Researcher: The target is tRNA(adenine(34)) deaminase from Spiroplasma.

Target sequence: MELIFNTLLMELKKCKKNKDVPVSALLIDTNNKIVAKSFNSRQKKYNFSNHAEIRVLNKIYKKLKTKNLGDYRLVTSLKPCLMCITVIEQASIKKVLYYLDNIKCNYNRILTDITFEKIGSSKESTIFETELKEFFLKLRK

Starting minibinder: GDDDDEEFFDEFFDAFDNFMDNYLDENSDLSVDEISFADIAKAFKKKTEKSGKSDMFEYFQKFFPEAFLLQ

Co-folded model of the target and the binder:
């Protein structure tokens, strides 16, 4: 899991260029290999839906020419929002791993067959949490 | 801080992404549990030194000062 965590952290740092909310995602195939990665990029593109999760799925769709990713696992720094959950279902993904709980999202508003599993150490989750907290503190200045 | 290096930002991330993709492809028989990010970082350092681009690895260390990158 050390590779997964550090890959997500490296991707997340890319959000600094456009001062986007620091969130990242990656996709793992059935052979436990990273096949796609991306980061949140909403500000520069004026795009409400350009979340890390959606960008990863679009990258792999372009690469493989298939929307059926049922054998793949999505891994995110932050548990996906409700919009992203519907897109993840459209990709047939059944399992999502995440490091940090998303306290701003009311998951009771959606029924889904997706299995969500929190992974990583408390230290790893705290690193991702600190990135978010620091981003929002700078925004408030 | 890091915003002052904007032109180097794109160059660095493009270089590291390409390096990491090649590294993972060369080790395509290994799973994520069998590959160390620290080993990737060490290999990237060696490549940047051979090509005279040690500044690129120093920039990499700026993003991971508290992580596994103890030298």
């Amino acid at each position: 899991m050390e590779l997964i965590f550090n890959t997500l952290l490296m991707e997340l740092k890319k959000c600094k260029k456009n001062k986007d909310v620091p969130v990242s995602a990656l996709l793992i195939d059935t052979n436990n290999k990273i096949v796609a990665k991306s980061f949140n990029s909403r500000q520069k593109k004026y795009n409400f839906s350009n979340h890390a999760e959606i960008r990863v799925l679009n990258k792999i769709y372009k690469k493989l020419k298939t929307k059926n990713l049922g054998d793949y696992r999505l891994v995110t720094s932050l548990k996906p929002c409700l919009m992203c959950i519907t897109v993840i279902e459209q990709a047939s993904i059944k399992k999502v791993l995440y490091y940090l709980d998303n306290i701003k999202c009311n998951y009771n508003r959606i029924l889904t067959d997706i299995t969500f599993e929190k992974i990583g150490s408390s230290k790893e989750s705290t690193i991702f949490e600190t990135e978010l907290k620091e981003f929002f503190l700078k925004l408030r200045k | 801080g890091d915003d002052d290096d904007e032109e180097f930002f794109d160059e660095f991330f493009d270089a590291f992404d390409n390096f990491m993709d090649n590294y993972l492809d060369e080790n395509s028989d290994l799973s994520v549990d069998e590959i160390s990010f620290a080993d990737i970082a060490k290999a990237f350092k060696k490549k940047t030194e051979k090509s005279g681009k040690s500044d690129m690895f120093e920039y990499f260390q700026k993003f991971f000062p508290e992580a596994f990158l103890l030298q």

Modeller: All the structures and binding outcomes here are computed, and none is measured.

Researcher: The first step pairs L30Y with D33W, in the loop after the binder's first helix. What happens?

Modeller: Predicted binding is about the same, so the starting design remains the baseline, the best design so far. Binder L30 only grazes target K33, whereas Y30 makes a backbone hydrogen bond to it. Binder D33 hydrogen-bonds to target N32 and the backbone of M1. The tryptophan keeps only the bond to N32, but spreads over target M1, I4, I28 and N32. Binder F63 and E66 also reach target K13 and L9, respectively, yet the extra contact brings no net benefit.

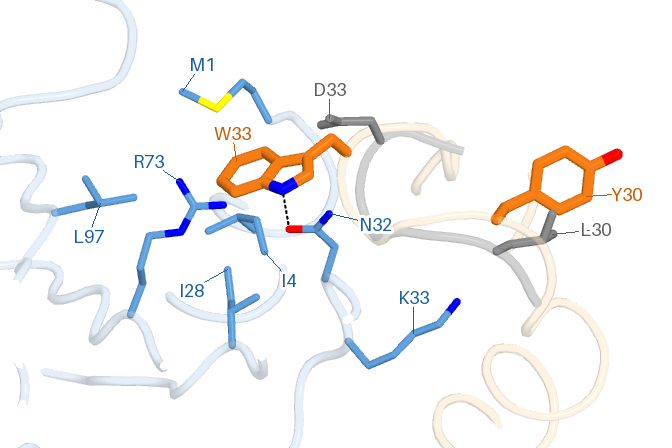
L30Y and D33W near target M1, I4, I28, N32 and K33, with old side chains gray, new ones orange and target residues blue. Here and below, any dashes link polar atoms that lie close in one sampled model; some don't hold up in repeat predictions, and the text doesn't count them.

Researcher: What about D29G, in the same loop?

Modeller: The swap is predicted to be neutral and is not kept. Aspartate and glycine both merely brush target K33, which suggests that the acid contributes little despite the nearby lysine.

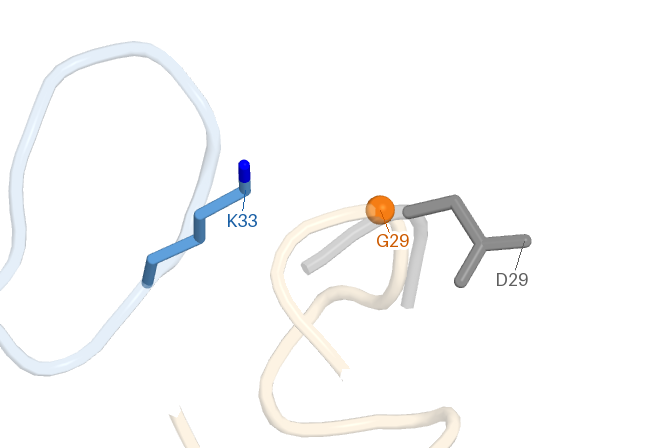
D29G beside target K33.

Researcher: How does F12W fare in the first helix?

Modeller: It is expected to hurt, so F12 stays. The phenylalanine rests against target M10, while the tryptophan finds no lasting contact. Binder F60 also loses target M10, and binder F9 loses target K14. The larger ring may fit poorly and disturb the surrounding side chains.

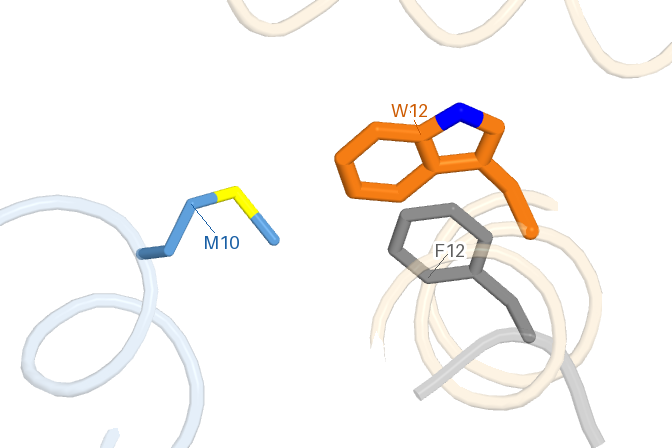
F12W beside target M10.

Researcher: And F9E with F13Q, along that helix?

Modeller: That is a predicted loss, and both are dropped. Binder F9 lies against target K14 and K17, and binder F13 against target M10, K13 and K14. Afterward E9 has no steady partner and Q13 retains only K14. A new salt bridge from binder D21 to target K37 does not compensate. Lysines have long hydrocarbon stems, which probably suit nonpolar partners here, though neither swap can be blamed alone.

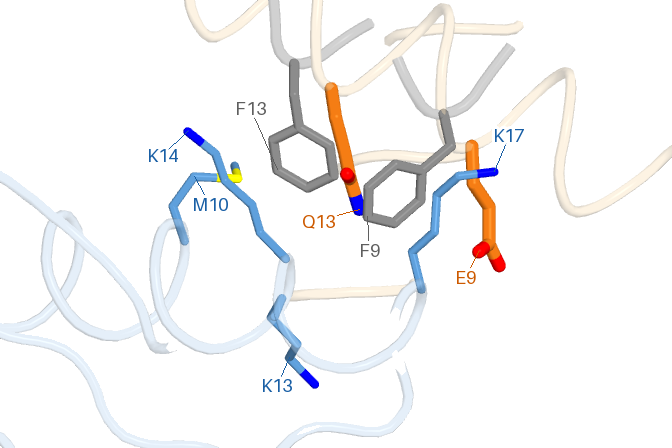
F9E and F13Q with target M10, K13, K14 and K17.

Researcher: What does D3E do, near the start of the helix?

Modeller: The prediction hardly moves, and the baseline stands. Neither acid holds a contact with the target, so adding a carbon while keeping the charge has little to act on.

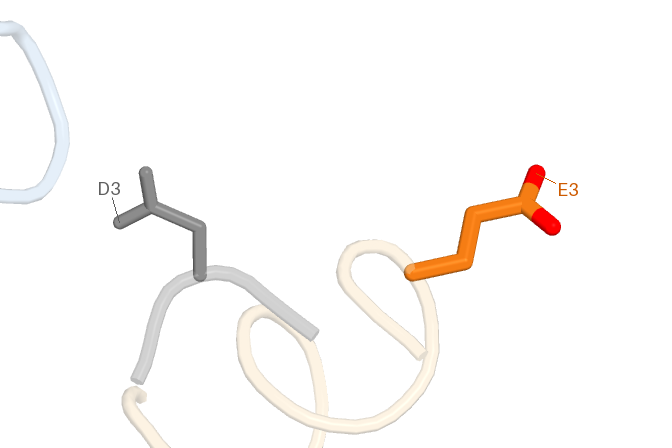
D3E, with the old binder laid onto the new pose and no target residue close enough to draw.

Researcher: Next is D17K in the first helix, with F68V in the fourth.

Modeller: The pair is predicted to destabilize the complex severely and is discarded. Binder D17 forms salt bridges with target K14 and K37, despite sitting near the acidic target E11, while binder F68 has no steady contact. The variant cannot be placed reliably on the target, so its contacts are unknown. A positive charge facing those lysines is a plausible cause, but F68V may contribute.

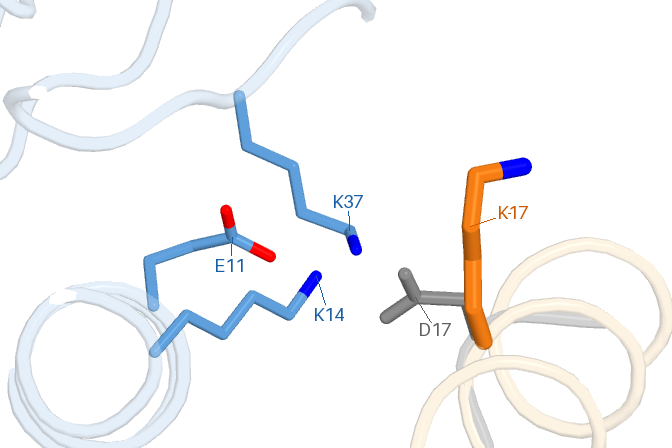
D17K, with the variant laid onto the earlier design's pose, near target E11, K14 and K37.

Researcher: What about M20Y, a turn farther along the first helix?

Modeller: This is a predicted gain, and it becomes the baseline. Binder M20 leans on target T7. The tyrosine keeps that contact, adds a hydrogen bond to T7 and reaches target K37, although binder F13 loses touch with target M10. A ring tipped with a hydroxyl seems well matched to this partly polar patch, offering both a broad surface and a partner for the threonine.

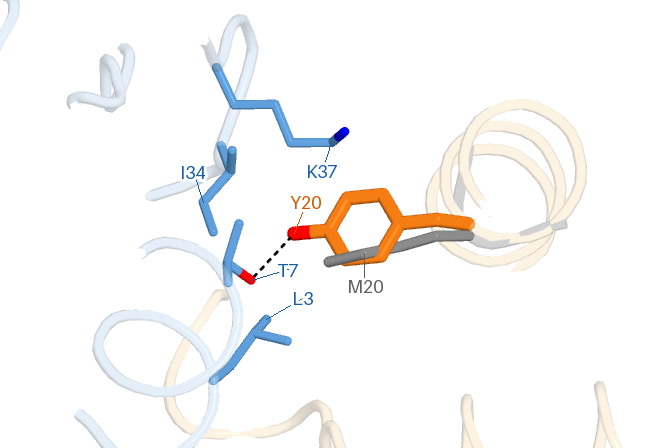
M20Y among target L3, T7, I34 and K37.

Researcher: With Y20 in place, what does A38L do in the second helix?

Modeller: No real change is expected, so alanine stays. Either residue hydrogen-bonds to target E2 through its backbone, which needs no particular side chain. Binder E66 gains a salt bridge with target K13 and binder L70 meets target I127, without evident benefit.

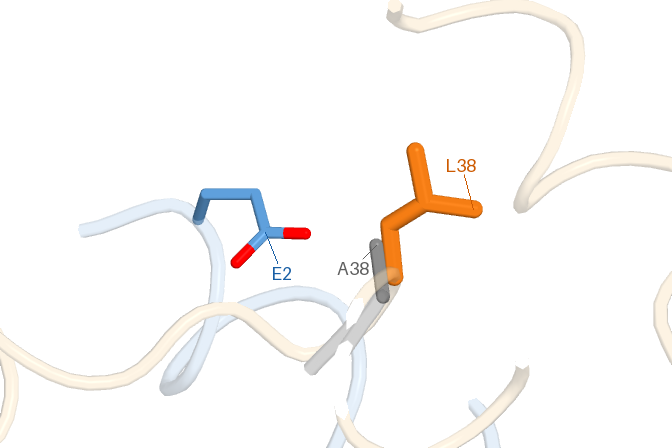
A38L beside target E2.

Researcher: And P65M, in the fourth helix?

Modeller: It comes out level in the predictions and is set aside. Neither proline nor the more flexible methionine engages the target steadily. Binder L70 again reaches target I127, and again that is not enough to matter.

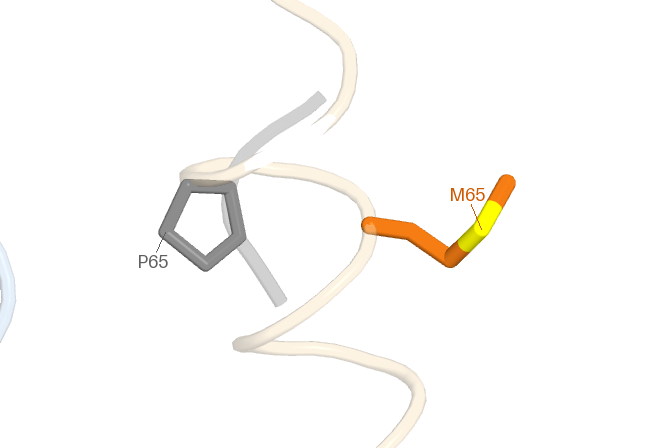
P65M, with the old binder laid onto the new pose and no target residue within drawing range.

Researcher: The next step combines S28N in the loop with F37L in the second helix.

Modeller: Together they are expected neither to help nor to hurt, and the baseline is unchanged. Binder N28 keeps the serine's backbone hydrogen bond to target K33, settles against K33 and I34, and bonds to the backbone of I34. Binder F37 touches target L3 and N6 and makes a backbone hydrogen bond to E2, whereas leucine keeps only N6.

The pose also shifts. Target K37 trades binder D17 and Y20 for a salt bridge with D21, and binder S31 leaves target N32. Binder F9 and L24 pick up target K16 and L3, respectively. Gains and losses may cancel, so neither swap is shown to be neutral alone.

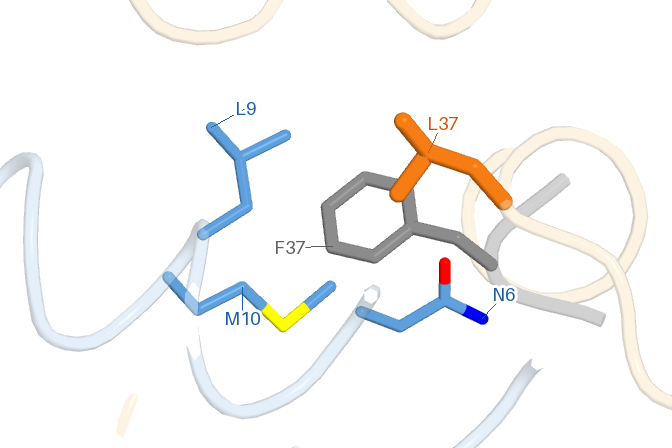
F37L near target N6, L9 and M10, with the old binder laid onto the new pose.

Researcher: What follows from Y20G together with F68S?

Modeller: They are expected to hurt, and neither is carried forward. Glycine gives up the tyrosine's hydrogen bond to target T7 and its contact with T7 and K37. Binder position 68 has no steady contact either way. Binder F13 regains target M10 and binder D33 meets target M1, but that falls short. Losing the ring is the likelier cause, especially as glycine also tends to weaken helices, though this step does not separate the swaps.

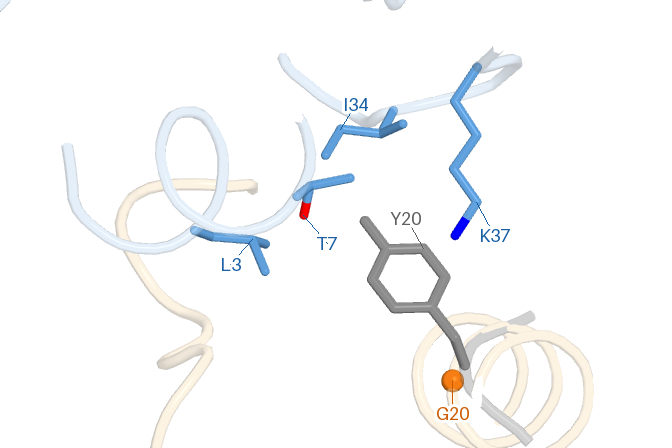
Y20G among target L3, T7, I34 and K37.

Researcher: How about D10Q in the first helix and P65I in the fourth?

Modeller: The result is a predicted loss, so the baseline holds. Binder D10 lies against target K17 and forms a salt bridge with it, and the uncharged glutamine does neither. Position 65 still has no steady partner. Contacts appear between binder F13 and target M10, and between binder L70 and target I127. The missing charge pair probably outweighs them, although an effect of isoleucine on the binder's fold cannot be excluded.

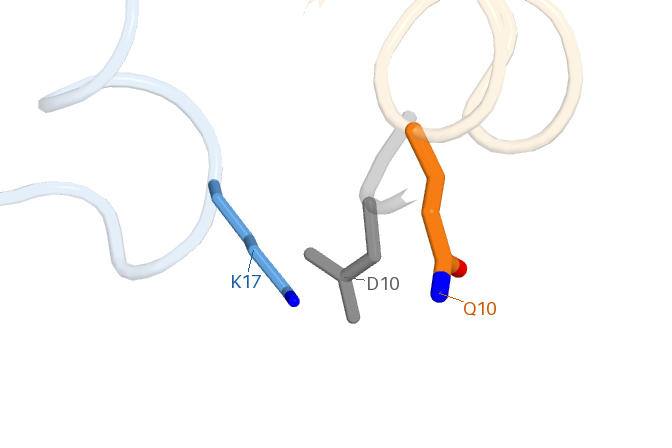
D10Q beside target K17.

Researcher: What does I35G do, in the loop just before the second helix?

Modeller: It is predicted to destabilize the complex, so I35 remains. The isoleucine nestles against target L3, while glycine only skims E2 and L3. Binder V32 exchanges target K33 for I28, and binder E66 gains a salt bridge with target K13. The swap likely costs a useful hydrophobic contact and may loosen the loop.

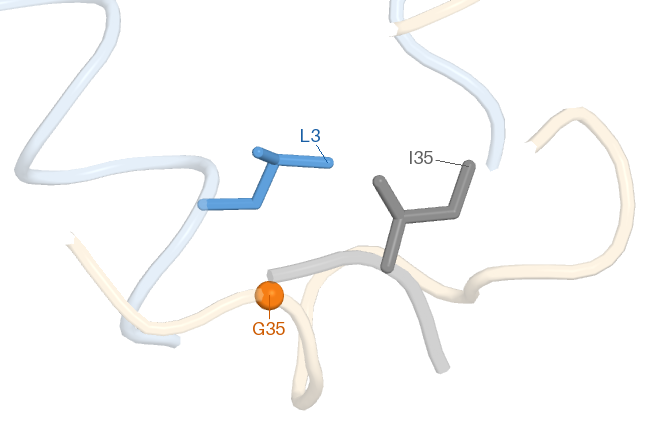
I35G beside target L3.

Researcher: And F68M by itself?

Modeller: Predicted binding is essentially unchanged, and the swap is not kept. Neither side chain has a lasting target contact. That fits the idea that the earlier paired losses come from positions 17 and 20, though tolerating methionine does not establish that valine or serine is harmless.

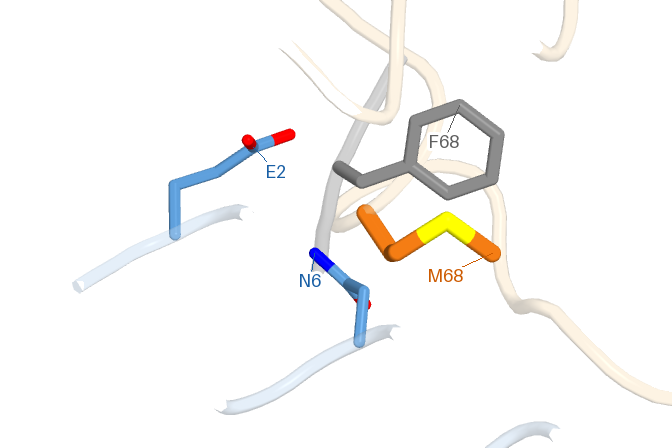
F68M with target E2 and N6.

Researcher: Back in the first helix, what about F9M?

Modeller: It is expected to help, and it joins Y20 in the baseline. Binder F9 touches target K14 and K17, while M9 touches only K17, so the contacts do not explain the gain. A flexible nonpolar chain might sit more comfortably along the lysine stem, but that is conjecture.

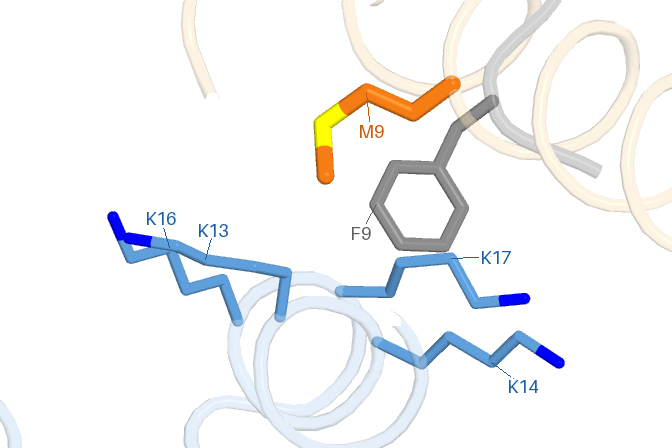
F9M near target K13, K14, K16 and K17.

Researcher: How does A38L fare on this baseline?

Modeller: Here it is a predicted loss, and alanine is retained. In this baseline binder A38 has no steady contact, while L38 makes a backbone hydrogen bond to target E2. Binder F64 also meets target K13, and binder E66 touches target L9 and forms a salt bridge with K13. These additions do not account for the loss. The same swap is neutral before F9M, so its effect may depend on the surrounding design.

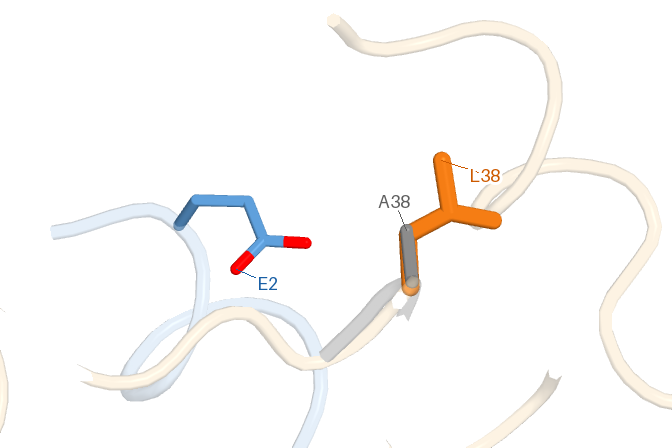
A38L next to target E2.

Researcher: What about F60Y with F63I, both in the third helix?

Modeller: The pair is predicted to stabilize the complex and enters the baseline. Binder Y60 rests on target M10, just as the phenylalanine does. At position 63, the ring's contact with target K13 gives way to a hydrogen bond from the isoleucine's backbone. Binder F37 also reaches target T7, while binder E66 gains contact with target L9 and a salt bridge with K13. This region may seat better, but neither swap can take the credit alone, and those E66 contacts also accompany the loss with A38L.

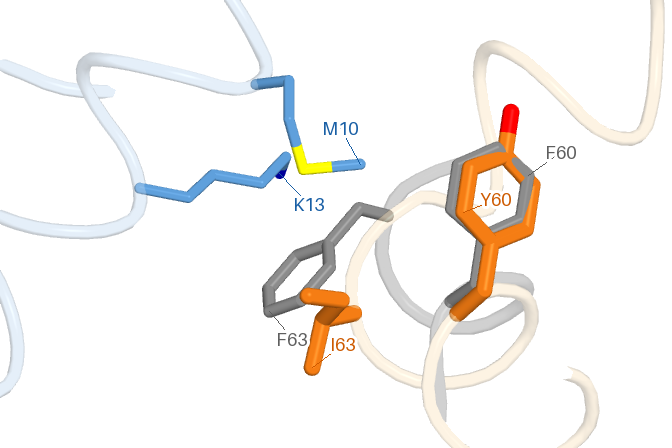
F60Y and F63I with target M10 and K13.

Researcher: Which design is best overall?

Modeller: The one carrying F9M, M20Y, F60Y and F63I. It shows a large predicted gain over the start, and its interface is modelled with confidence.

Final sequence: GDDDDEEFMDEFFDAFDNFYDNYLDENSDLSVDEISFADIAKAFKKKTEKSGKSDMFEYYQKIFPEAFLLQ

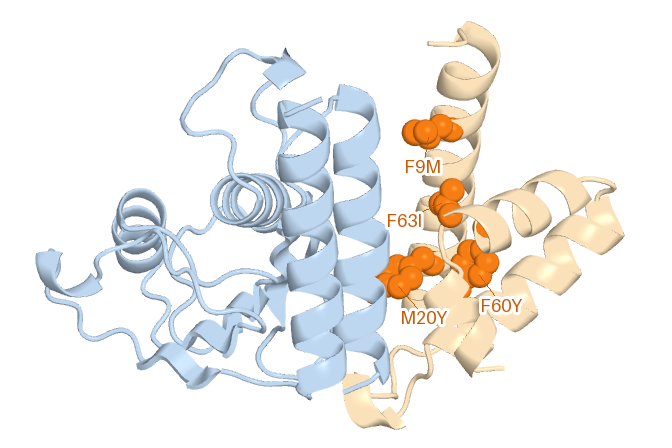
The whole final complex, with the target pale blue, the binder pale orange and the side chains that differ from the start as orange spheres.

Researcher: What does this target want from a binder?

Modeller: The predictions favor a first helix that meets the target's lysines with both nonpolar and acidic side chains. Binder M9 and F13 lie along target K17, K13 and K14, while binder D10 pairs with target K17 and binder D17 with target K14 and K37. Tyrosine is favored at position 20, where it hydrogen-bonds to target T7. It and M9 are the gains traced to single swaps.

The preferred model also surrounds target M10 with the binder's aromatic F16, F37, Y60 and F64, with binder I63 and E66 engaging target K13. In the loop, the hydrophobic V32 and I35 cover target L3, and backbone hydrogen bonds tie the loop and second helix to target N32, K33 and E2. Several of these roles rest on modelled contacts alone.

The predictions argue against tryptophan at binder position 12, glycine at 35 and, once M9 is present, leucine at 38. Less directly, paired swaps warn against making 9 and 13 polar, removing the charge at 10, reversing it at 17 or stripping the side chain from 20. Extra contacts alone are no assurance of a predicted gain.